A phenylalanine, the penultimate residue of the chain, lay on a short terminal loop at one edge of the site, beside a helical patch of aliphatic and charged side chains. The target was a death-on-curing family toxin of a type II toxin-antitoxin system from an unclassified Mesorhizobium, and the binder was an antibody Fv. All structures were modeled, and the binding effects estimated from them have not been tested experimentally.

Target: MSEPIWLNSQDIIEINKLVVAEKGENHALVLRDNLDGAVARARQVHAYESQDMLDLAVALMVAVARAHVFEQGNKRTGFIAADVFLKANGYHLTEDWDYLASLLIEVVEHRAQEHDLIDALEVFIEPFT

Starting Fv: VH: QVQLVQSGAEVKKPGSSVKVSCKASGYTFSFYHIHWVRQAPGQGLEWMGWIFPFLDLTQYNEKFKGRVTITADKSTSTAYMELSSLRSEDTAVYYCAREQRTLAYWGQGTTVTVSS VL: DIQMTQSPSSLSASVGDRVTITCKASQNIGKKLAWYQQKPGKAPKSLISSANRLVSGVPSRFSGSGSGTDFTLTISSLQPEDFATYFCQQGWSRPLTFGQGTKVEIK

Co-folded model of the target and the binder:
């Protein structure tokens, strides 16, 4: 019933900064106008499609990964954004980027569907309390 | 290499406060919950609360009823736990721990002794 | 609060023995159960998550089972380094709560 805790564009920028710093990569926002749209995707899904937290998290993940708004780390930023969103909302993923990276890549590149990622993640999502 | 290093032991008088630090390294501090757990001498473990540094979200064990404050400084990758209005029964080892599935990574512990 | 009750509170065993420790929750917690090992003067160490999932780097002689309210930690062949106190912990609801501990001692 309660409203999800949402991430905003500045949160995604900060996530990318931290993600690329881990790899010594460059933090640069190169498509600023696309970022607001990508961030809004989960809110749109919540309003018109589904209120399931995993569905919202995957929508955010894929939207950020596909938006190509950063010079580097777009897919990793998408994954961490979803992870942060879930943790803020009382859930966590039991597996990390290394486990899920290839499936996310397939979805981003349109060789798999978003629901394939949702289905794969269902067994790895657990609520906190 | 995930590592949590805590501040040193403290001796406190009843009614005072203690603030224990927990400096994290080897991972991106902001992305993980940090929990605080204490253990009185010869006793079991007692959960005090947690912080999620990225969004500065906290939750506390009601048992401590406003005596505990958990904070984080993202710029130094350090979490803090402050316990006020100390009593002799607050004598314990205080641990910070990072959650990933379980409390997988623990600090070395900080002994707090409350005596008159 | 969910109470976690361990049995036994202590036991004596020899190297090579099979050791079984049980943990009972005061309500259904699904599989949201972790096991920890603690040696004197040291922080706890994670052994098992989600009732039966071995933490990376933990020896395969450790195993966990159960769901709902009844859970078991088993050490199939006790080693010298396994003499310690063991705690269960529920992750179902806040506050997070721990069992009182089971001390495994040298016989």
């Amino acid at each position: 019933m309660s409203e999800p805790i949402w991430l905003n564009s500045q949160d995604i920028i900060e996530i990318n900064k931290l993600v690329v710093a881990e790899k010594g990569e460059n933090h640069a926002l190169v498509l600023r106008d696309n970022l607001d749209g990508a961030v809004a995707r989960a809110r749109q899904v919540h309003a018109y499609e589904s209120q399931d937290m995993l569905d919202l998290a995957v929508a955010l993940m894929v939207a950020v990964a596909r938006a190509h708004v950063f010079e580097q780390g777009n897919k990793r930023t998408g994954f961490i954004a979803a992870d942060v969103f879930l943790k803020a909302n009382g859930y966590h993923l039991t597996e990390d980027w290394d486990y899920l990276a290839s499936l996310l890549i397939e979805v981003v590149e349109h060789r798999a569907q978003e629901h394939d990622l949702i289905d794969a993640l269902e067994v790895f999502i657990e609520p906190f309390t | 290499q995930v590592q949590l290093v805590q501040s040193g032991a403290e001796v406190k008088k009843p009614g005072s406060s203690v603030k224990v630090s927990c400096k994290a390294s080897g991972y991106t501090f902001s992305f993980y919950h940090i929990h605080w757990v204490r253990q009185a001498p010869g006793q079991g473990l007692e959960w005090m609360g947690w912080i999620f540094p990225f969004l500065d979200l906290t939750q506390y064990n009601e048992k401590f009823k406003g005596r505990v404050t958990i904070t984080a400084d993202k710029s130094t990758s350090t979490a803090y736990m402050e316990l006020s209005s100390l009593r002799s029964e607050d004598t314990a080892v205080y641990y910070c721990a990072r959650e990933q599935r379980t409390l997988a990574y623990w600090g070395q512990g900080t002994t707090v002794t409350v005596s008159s | 609060d969910i109470q976690m009750t361990q049995s036994p509170s202590s036991l004596s065993a020899s190297v090579g023995d099979r050791v079984t420790i049980t943990c009972k929750a005061s309500q259904n917690i699904g599989k949201k159960l972790a096991w920890y090992q603690q040696k004197p003067g040291k922080a706890p160490k994670s052994l098992i998550s989600s009732a039966n999932r071995l933490v990376s780097g933990v020896p395969s002689r450790f195993s966990g089972s159960g769901s709902g309210t009844d859970f078991t930690l088993t050490i199939s062949s006790l080693q010298p380094e396994d003499f310690a106190t063991y705690f269960c912990q529920q992750g179902w609801s806040r506050p997070l709560t721990f069992g009182q501990g089971t001390k495994v001692e040298i016989k």

Numbering is sequential along each chain. Antibody residues are marked heavy-chain or light-chain, and unmarked residues belong to the target. Each step was compared with the parent, the best design up to that point.

## Step 1: Heavy-chain 31 and 99

With heavy-chain F31→D (CDR-H1) and E99→L (CDR-H3), the Fv was predicted to bind far more weakly, and the parent was kept. Heavy-chain F31 had rested against I15, L18, V19, I80 and V84, whereas heavy-chain E99 only grazed H92 and F128. The variant could not be placed reliably. A carboxylate probably suited that hydrophobic patch poorly, although neither substitution was tested alone.

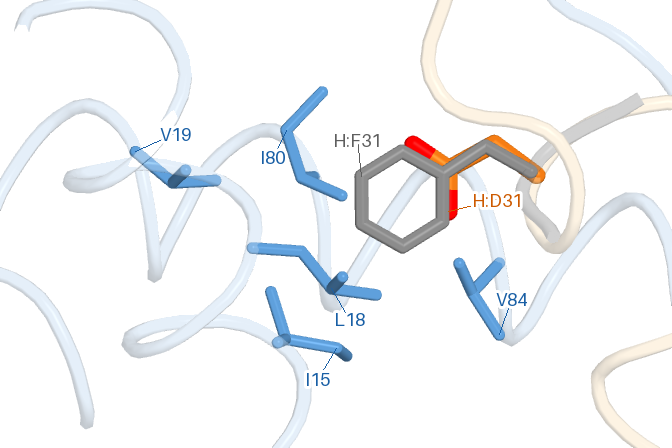
Heavy-chain F31→D overlaid on the parent's pose near I15, L18, V19, I80 and V84, with the old side chain gray, the new one orange and target residues blue. Throughout, dashed lines are the polar contacts of just the one model drawn; the discussion ignores those that don't recur across predictions.

## Step 2: Heavy-chain 52 and light-chain 94

Heavy-chain F52→L (CDR-H2) and light-chain R94→L (CDR-L3) left predicted affinity essentially unchanged and were not adopted. The smaller heavy-chain residue kept K87 and A88 but lost V84, while light-chain 94 stayed at the fringe of the terminal loop. An aromatic ring appeared dispensable at heavy-chain 52.

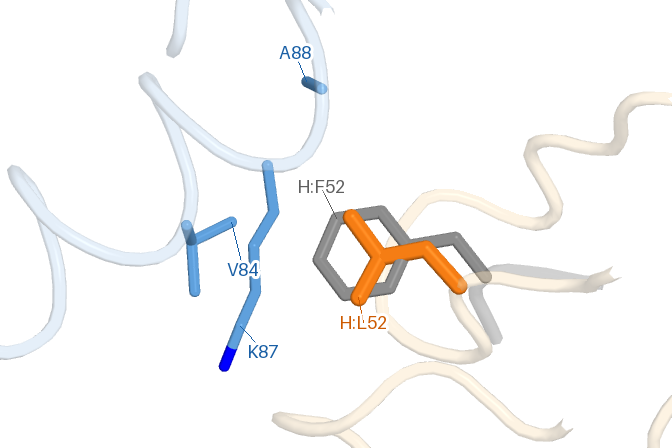
Heavy-chain F52→L beside V84, K87 and A88.

## Step 3: Heavy-chain 54 and 99

Predicted affinity was much lower after heavy-chain F54→K (CDR-H2) and E99→I, so both were discarded. Heavy-chain F54 had covered D11, E14, I15 and V84, and the variant had no dependable binding geometry. Despite the nearby acids, lysine may have been a poor cover for I15 and V84, though the isoleucine could also have been responsible.

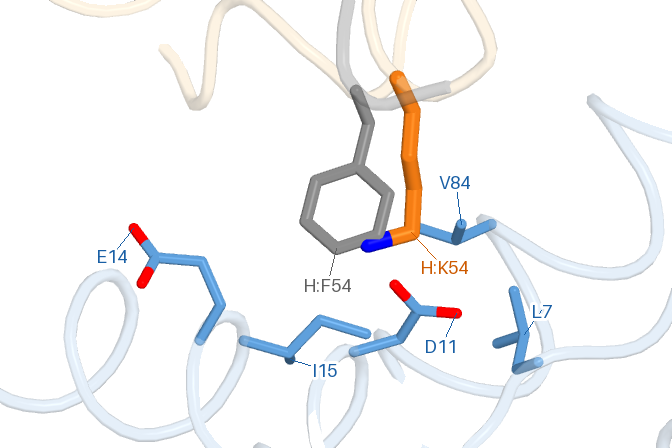
Heavy-chain F54→K overlaid on the parent's pose near L7, D11, E14, I15 and V84.

## Step 4: Light-chain 50 and 93

Light-chain S50→D (CDR-L2) and S93→R (CDR-L3) gave an Fv expected to be a weaker binder, and the parent stood. A serine hydrogen bond to E126 was replaced by a close approach of like charges, making repulsion the likely cause. Light-chain 93 still only brushed T129, and heavy-chain F52 lost contact with A88.

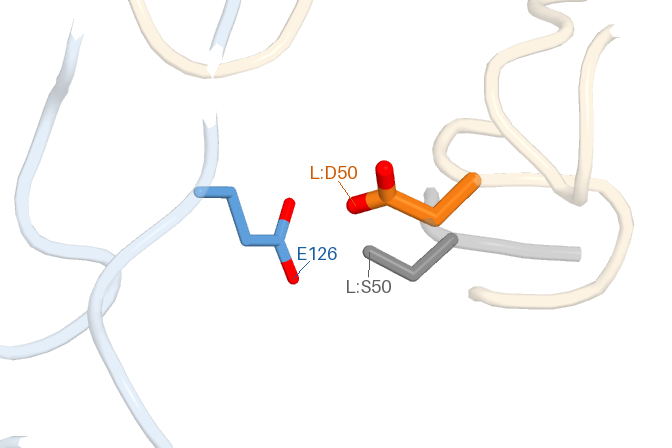
Light-chain S50→D beside E126.

## Step 5: Heavy-chain 54 and 99

The pairing of heavy-chain F54→V and E99→W was predicted to bind much more weakly and was dropped. Again the complex could not be modeled with confidence. Valine is hydrophobic but may have been too short to reach I15 and V84. Alternatively, heavy-chain 99 may have disfavored large nonpolar residues, which were common to every unresolved variant so far.

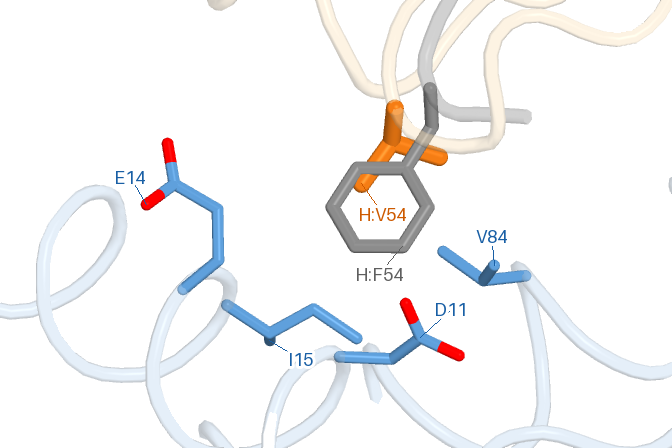
Heavy-chain F54→V with D11, E14, I15 and V84.

## Step 6: Heavy-chain 101 and light-chain 32

Heavy-chain R101→S (CDR-H3) and light-chain K32→S (CDR-L1) produced a design predicted to bind more tightly, which became the parent. The arginine's salt bridge with E95 and hydrogen bond to the T94 backbone disappeared, leaving serine simply touching T94. The lysine's salt bridge with E126 also went, as did contacts from heavy-chain F52 to A88 and heavy-chain L57 to I5. These losses did not explain the gain, although exposed salt bridges often repay little of their desolvation cost.

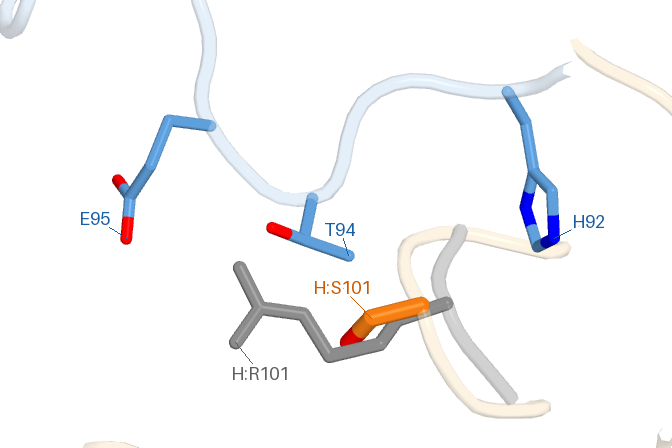
Heavy-chain R101→S near H92, T94 and E95.

## Step 7: Heavy-chain 30 and light-chain 32

After heavy-chain S30→H (CDR-H1) and light-chain S32→Q, predicted affinity was higher, and both were carried forward. Histidine lay against L18, which serine had scarcely reached, and glutamine hydrogen-bonded to the P127 backbone from a previously disengaged position. The added reach of either may have outweighed the contacts lost from heavy-chain F31 to V19 and heavy-chain S101 to T94.

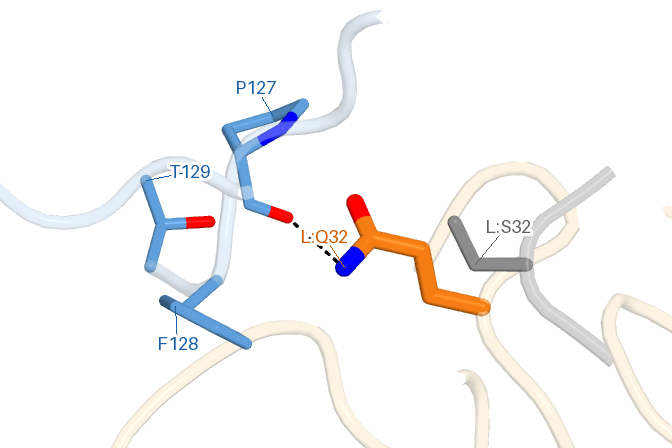
Light-chain S32→Q beside P127, F128 and T129.

## Step 8: Heavy-chain 100 and light-chain 91

Combining heavy-chain Q100→D (CDR-H3) with light-chain G91→S (CDR-L3) yielded what was expected to be a stronger binder, and it replaced the parent. The aspartate gave up a marginal contact with H92. Light-chain 91, formerly just skimming F128, formed a backbone hydrogen bond to T129, and heavy-chain W50 now contacted T129 and hydrogen-bonded to its backbone. A firmer hold on the target's terminus was a plausible explanation, though the substitutions were not separated.

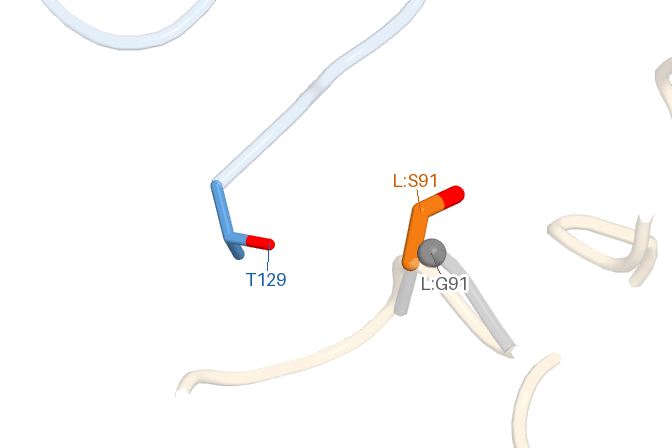
Light-chain G91→S beside T129.

## Step 9: Heavy-chain 52, 54 and 99

The variant bearing heavy-chain F52→L, F54→L and E99→Q was predicted to bind more tightly and became the parent. Heavy-chain L52 traded V84 for A88 while keeping K87, and heavy-chain L54 retained E14, I15 and V84 but released D11 and L18. Neighboring heavy-chain L55 picked up D11 and V84. Heavy-chain Q99 settled against F128, while heavy-chain H33 left that ring and hydrogen-bonded to the K87 backbone. Heavy-chain W50 no longer lay against T129.

Leucine at heavy-chain 54 perhaps supplied the nonpolar reach that lysine and valine lacked, and glutamine at heavy-chain 99 removed a charge while remaining polar. No single substitution could be credited.

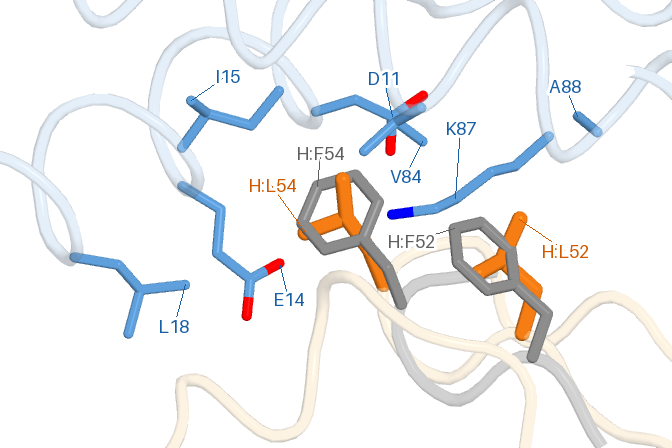
Heavy-chain F54→L and F52→L among D11, E14, I15, L18, V84, K87 and A88.

## Step 10: Heavy-chain 102 and light-chain 93

Heavy-chain T102→S (CDR-H3) with light-chain S93→A made no appreciable difference to predicted affinity, and the parent remained. Heavy-chain 102 had no persistent target contact in either form, and light-chain 93 only grazed T129, so these small changes had little to disturb.

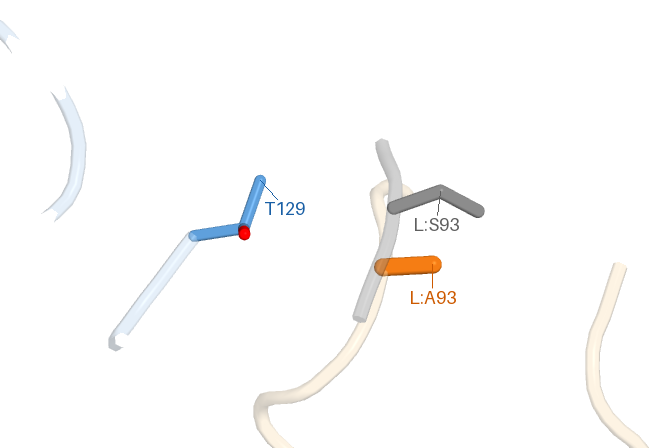
Light-chain S93→A beside T129.

## Step 11: Light-chain 92 and 94

An Fv with light-chain W92→K and R94→L, both in CDR-L3, was expected to bind about as well as the parent and was not retained. Light-chain 92 hydrogen-bonded to T129 through its backbone, which lysine preserved, and leucine lay against T129 as arginine had. Side-chain identity seemed to matter little here.

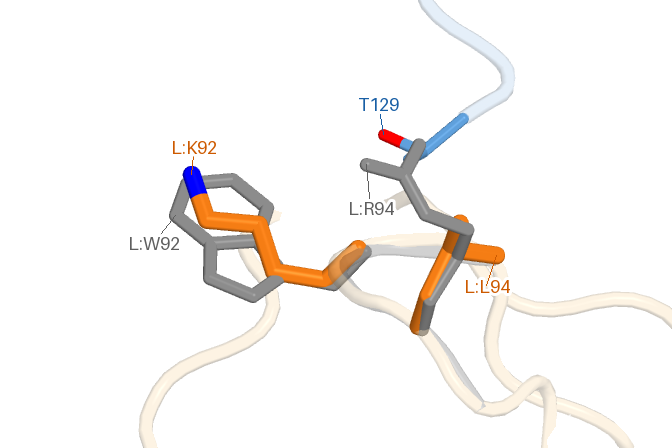
Light-chain W92→K and R94→L beside T129.

## Step 12: Heavy-chain 52 and 101, light-chain 91

For heavy-chain L52→M and S101→I together with light-chain S91→Y, predicted affinity was far lower, and the set was rejected. In this parent, heavy-chain S101 hydrogen-bonded to H92 and E126, whereas isoleucine merely leaned on H92 and T94. Methionine touched V84 instead of K87 and A88, and heavy-chain H33 lost its bond to K87.

Tyrosine kept a backbone bond to T129, but light-chain 91 and L96 both left F128, and light-chain W92 lost its bond to T129. New contacts from heavy-chain T28 to E22 and heavy-chain F31 to V19 did not compensate. Larger side chains may have crowded positions better suited to serine.

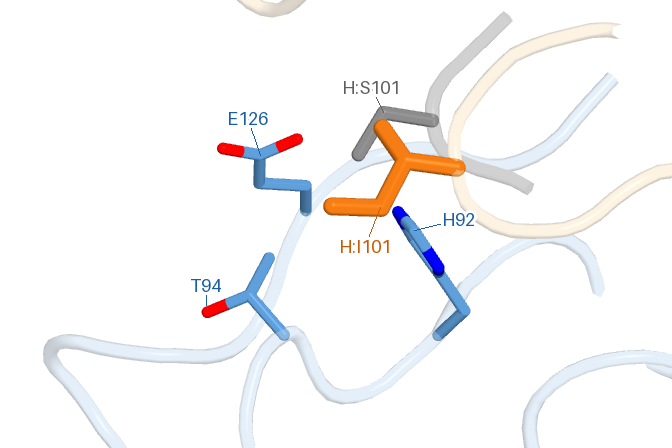
Heavy-chain S101→I near H92, T94 and E126.

## Step 13: Heavy-chain 28 and 102, light-chain 53

Heavy-chain T28→I (CDR-H1), heavy-chain T102→S and light-chain R53→T (CDR-L2) left predicted affinity about level, so the parent was kept. Isoleucine added E22 to an existing L18 contact, heavy-chain F31 regained V19, and heavy-chain S102 brushed F128. Threonine gave up the arginine's salt bridge with E126, which was either worth little or offset by these additions.

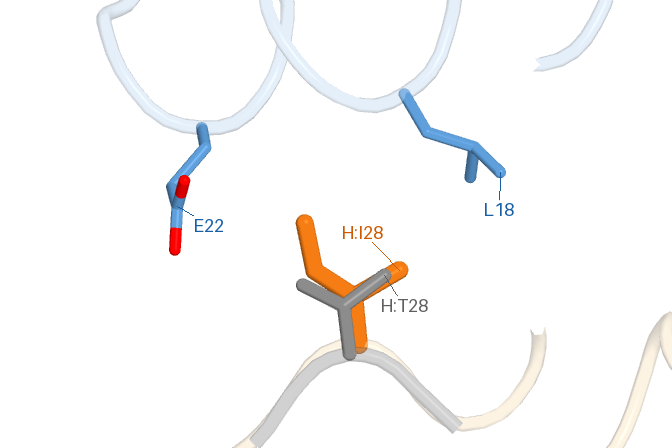
Heavy-chain T28→I beside L18 and E22.

## Step 14: Heavy-chain 28, light-chain 92 and 93

With heavy-chain T28→I and light-chain W92→K and S93→A, binding was predicted to be much the same, and none was adopted. The E22 and V19 contacts reappeared, while the light-chain contacts with T129 were unchanged. Because the light-chain R53 was retained this time, the result suggested that the extra CDR-H1 contacts contributed little.

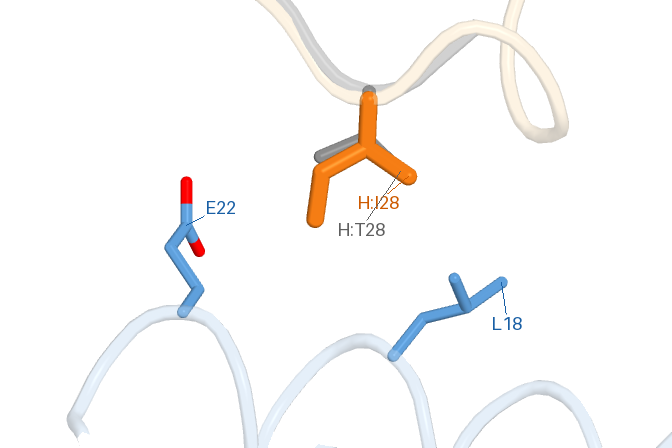
Heavy-chain T28→I with L18 and E22.

## What the target favored

The best design came from step 9. It had a confidently modeled interface and was predicted to bind far more tightly than the starting Fv. It carried heavy-chain S30→H, F52→L, F54→L, E99→Q, Q100→D and R101→S, with light-chain K32→Q and G91→S.

Final Fv: VH: QVQLVQSGAEVKKPGSSVKVSCKASGYTFHFYHIHWVRQAPGQGLEWMGWILPLLDLTQYNEKFKGRVTITADKSTSTAYMELSSLRSEDTAVYYCARQDSTLAYWGQGTTVTVSS VL: DIQMTQSPSSLSASVGDRVTITCKASQNIGKQLAWYQQKPGKAPKSLISSANRLVSGVPSRFSGSGSGTDFTLTISSLQPEDFATYFCQQSWSRPLTFGQGTKVEIK

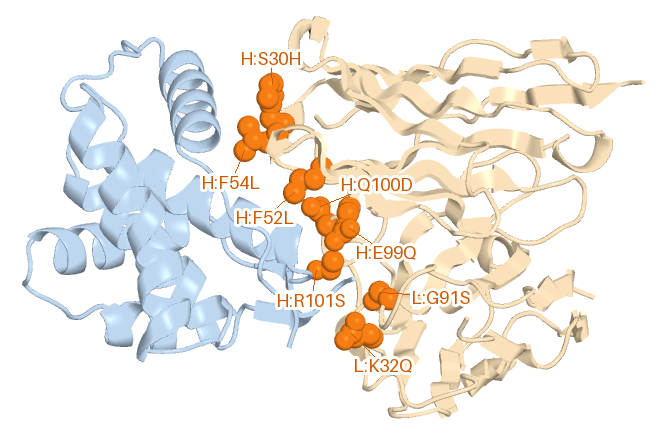
The final complex, with the target pale blue, the binder pale orange and side chains that differ from the start as orange spheres.

The predictions favored nonpolar cover for the helical patch, with phenylalanine at heavy-chain 31 against I15, L18, I80 and V84, and leucines at heavy-chain 52, 54, 55 and 57 spanning I5, L7, I15, V84, K87 and A88. At the rim, E14 accepted a hydrogen bond from heavy-chain H30 and paired with heavy-chain framework K74.

Around the terminal loop, they favored mostly neutral polar residues: serines at heavy-chain 101 and light-chain 50 bonding to E126, glutamine at light-chain 32 against P127, and glutamine at heavy-chain 99 against F128. Heavy-chain H35 and light-chain S91 and L96 also contacted that ring, while the backbones of light-chain 91 and 92 held T129. Side chains at light-chain 92 to 94 were comparatively free to vary.

Although always tested in combination, the changes to avoid on these predictions were charge at heavy-chain 31 or 54, a short side chain at heavy-chain 54, an acid facing E126, and large hydrophobic residues at heavy-chain 99 or 101 or light-chain 91.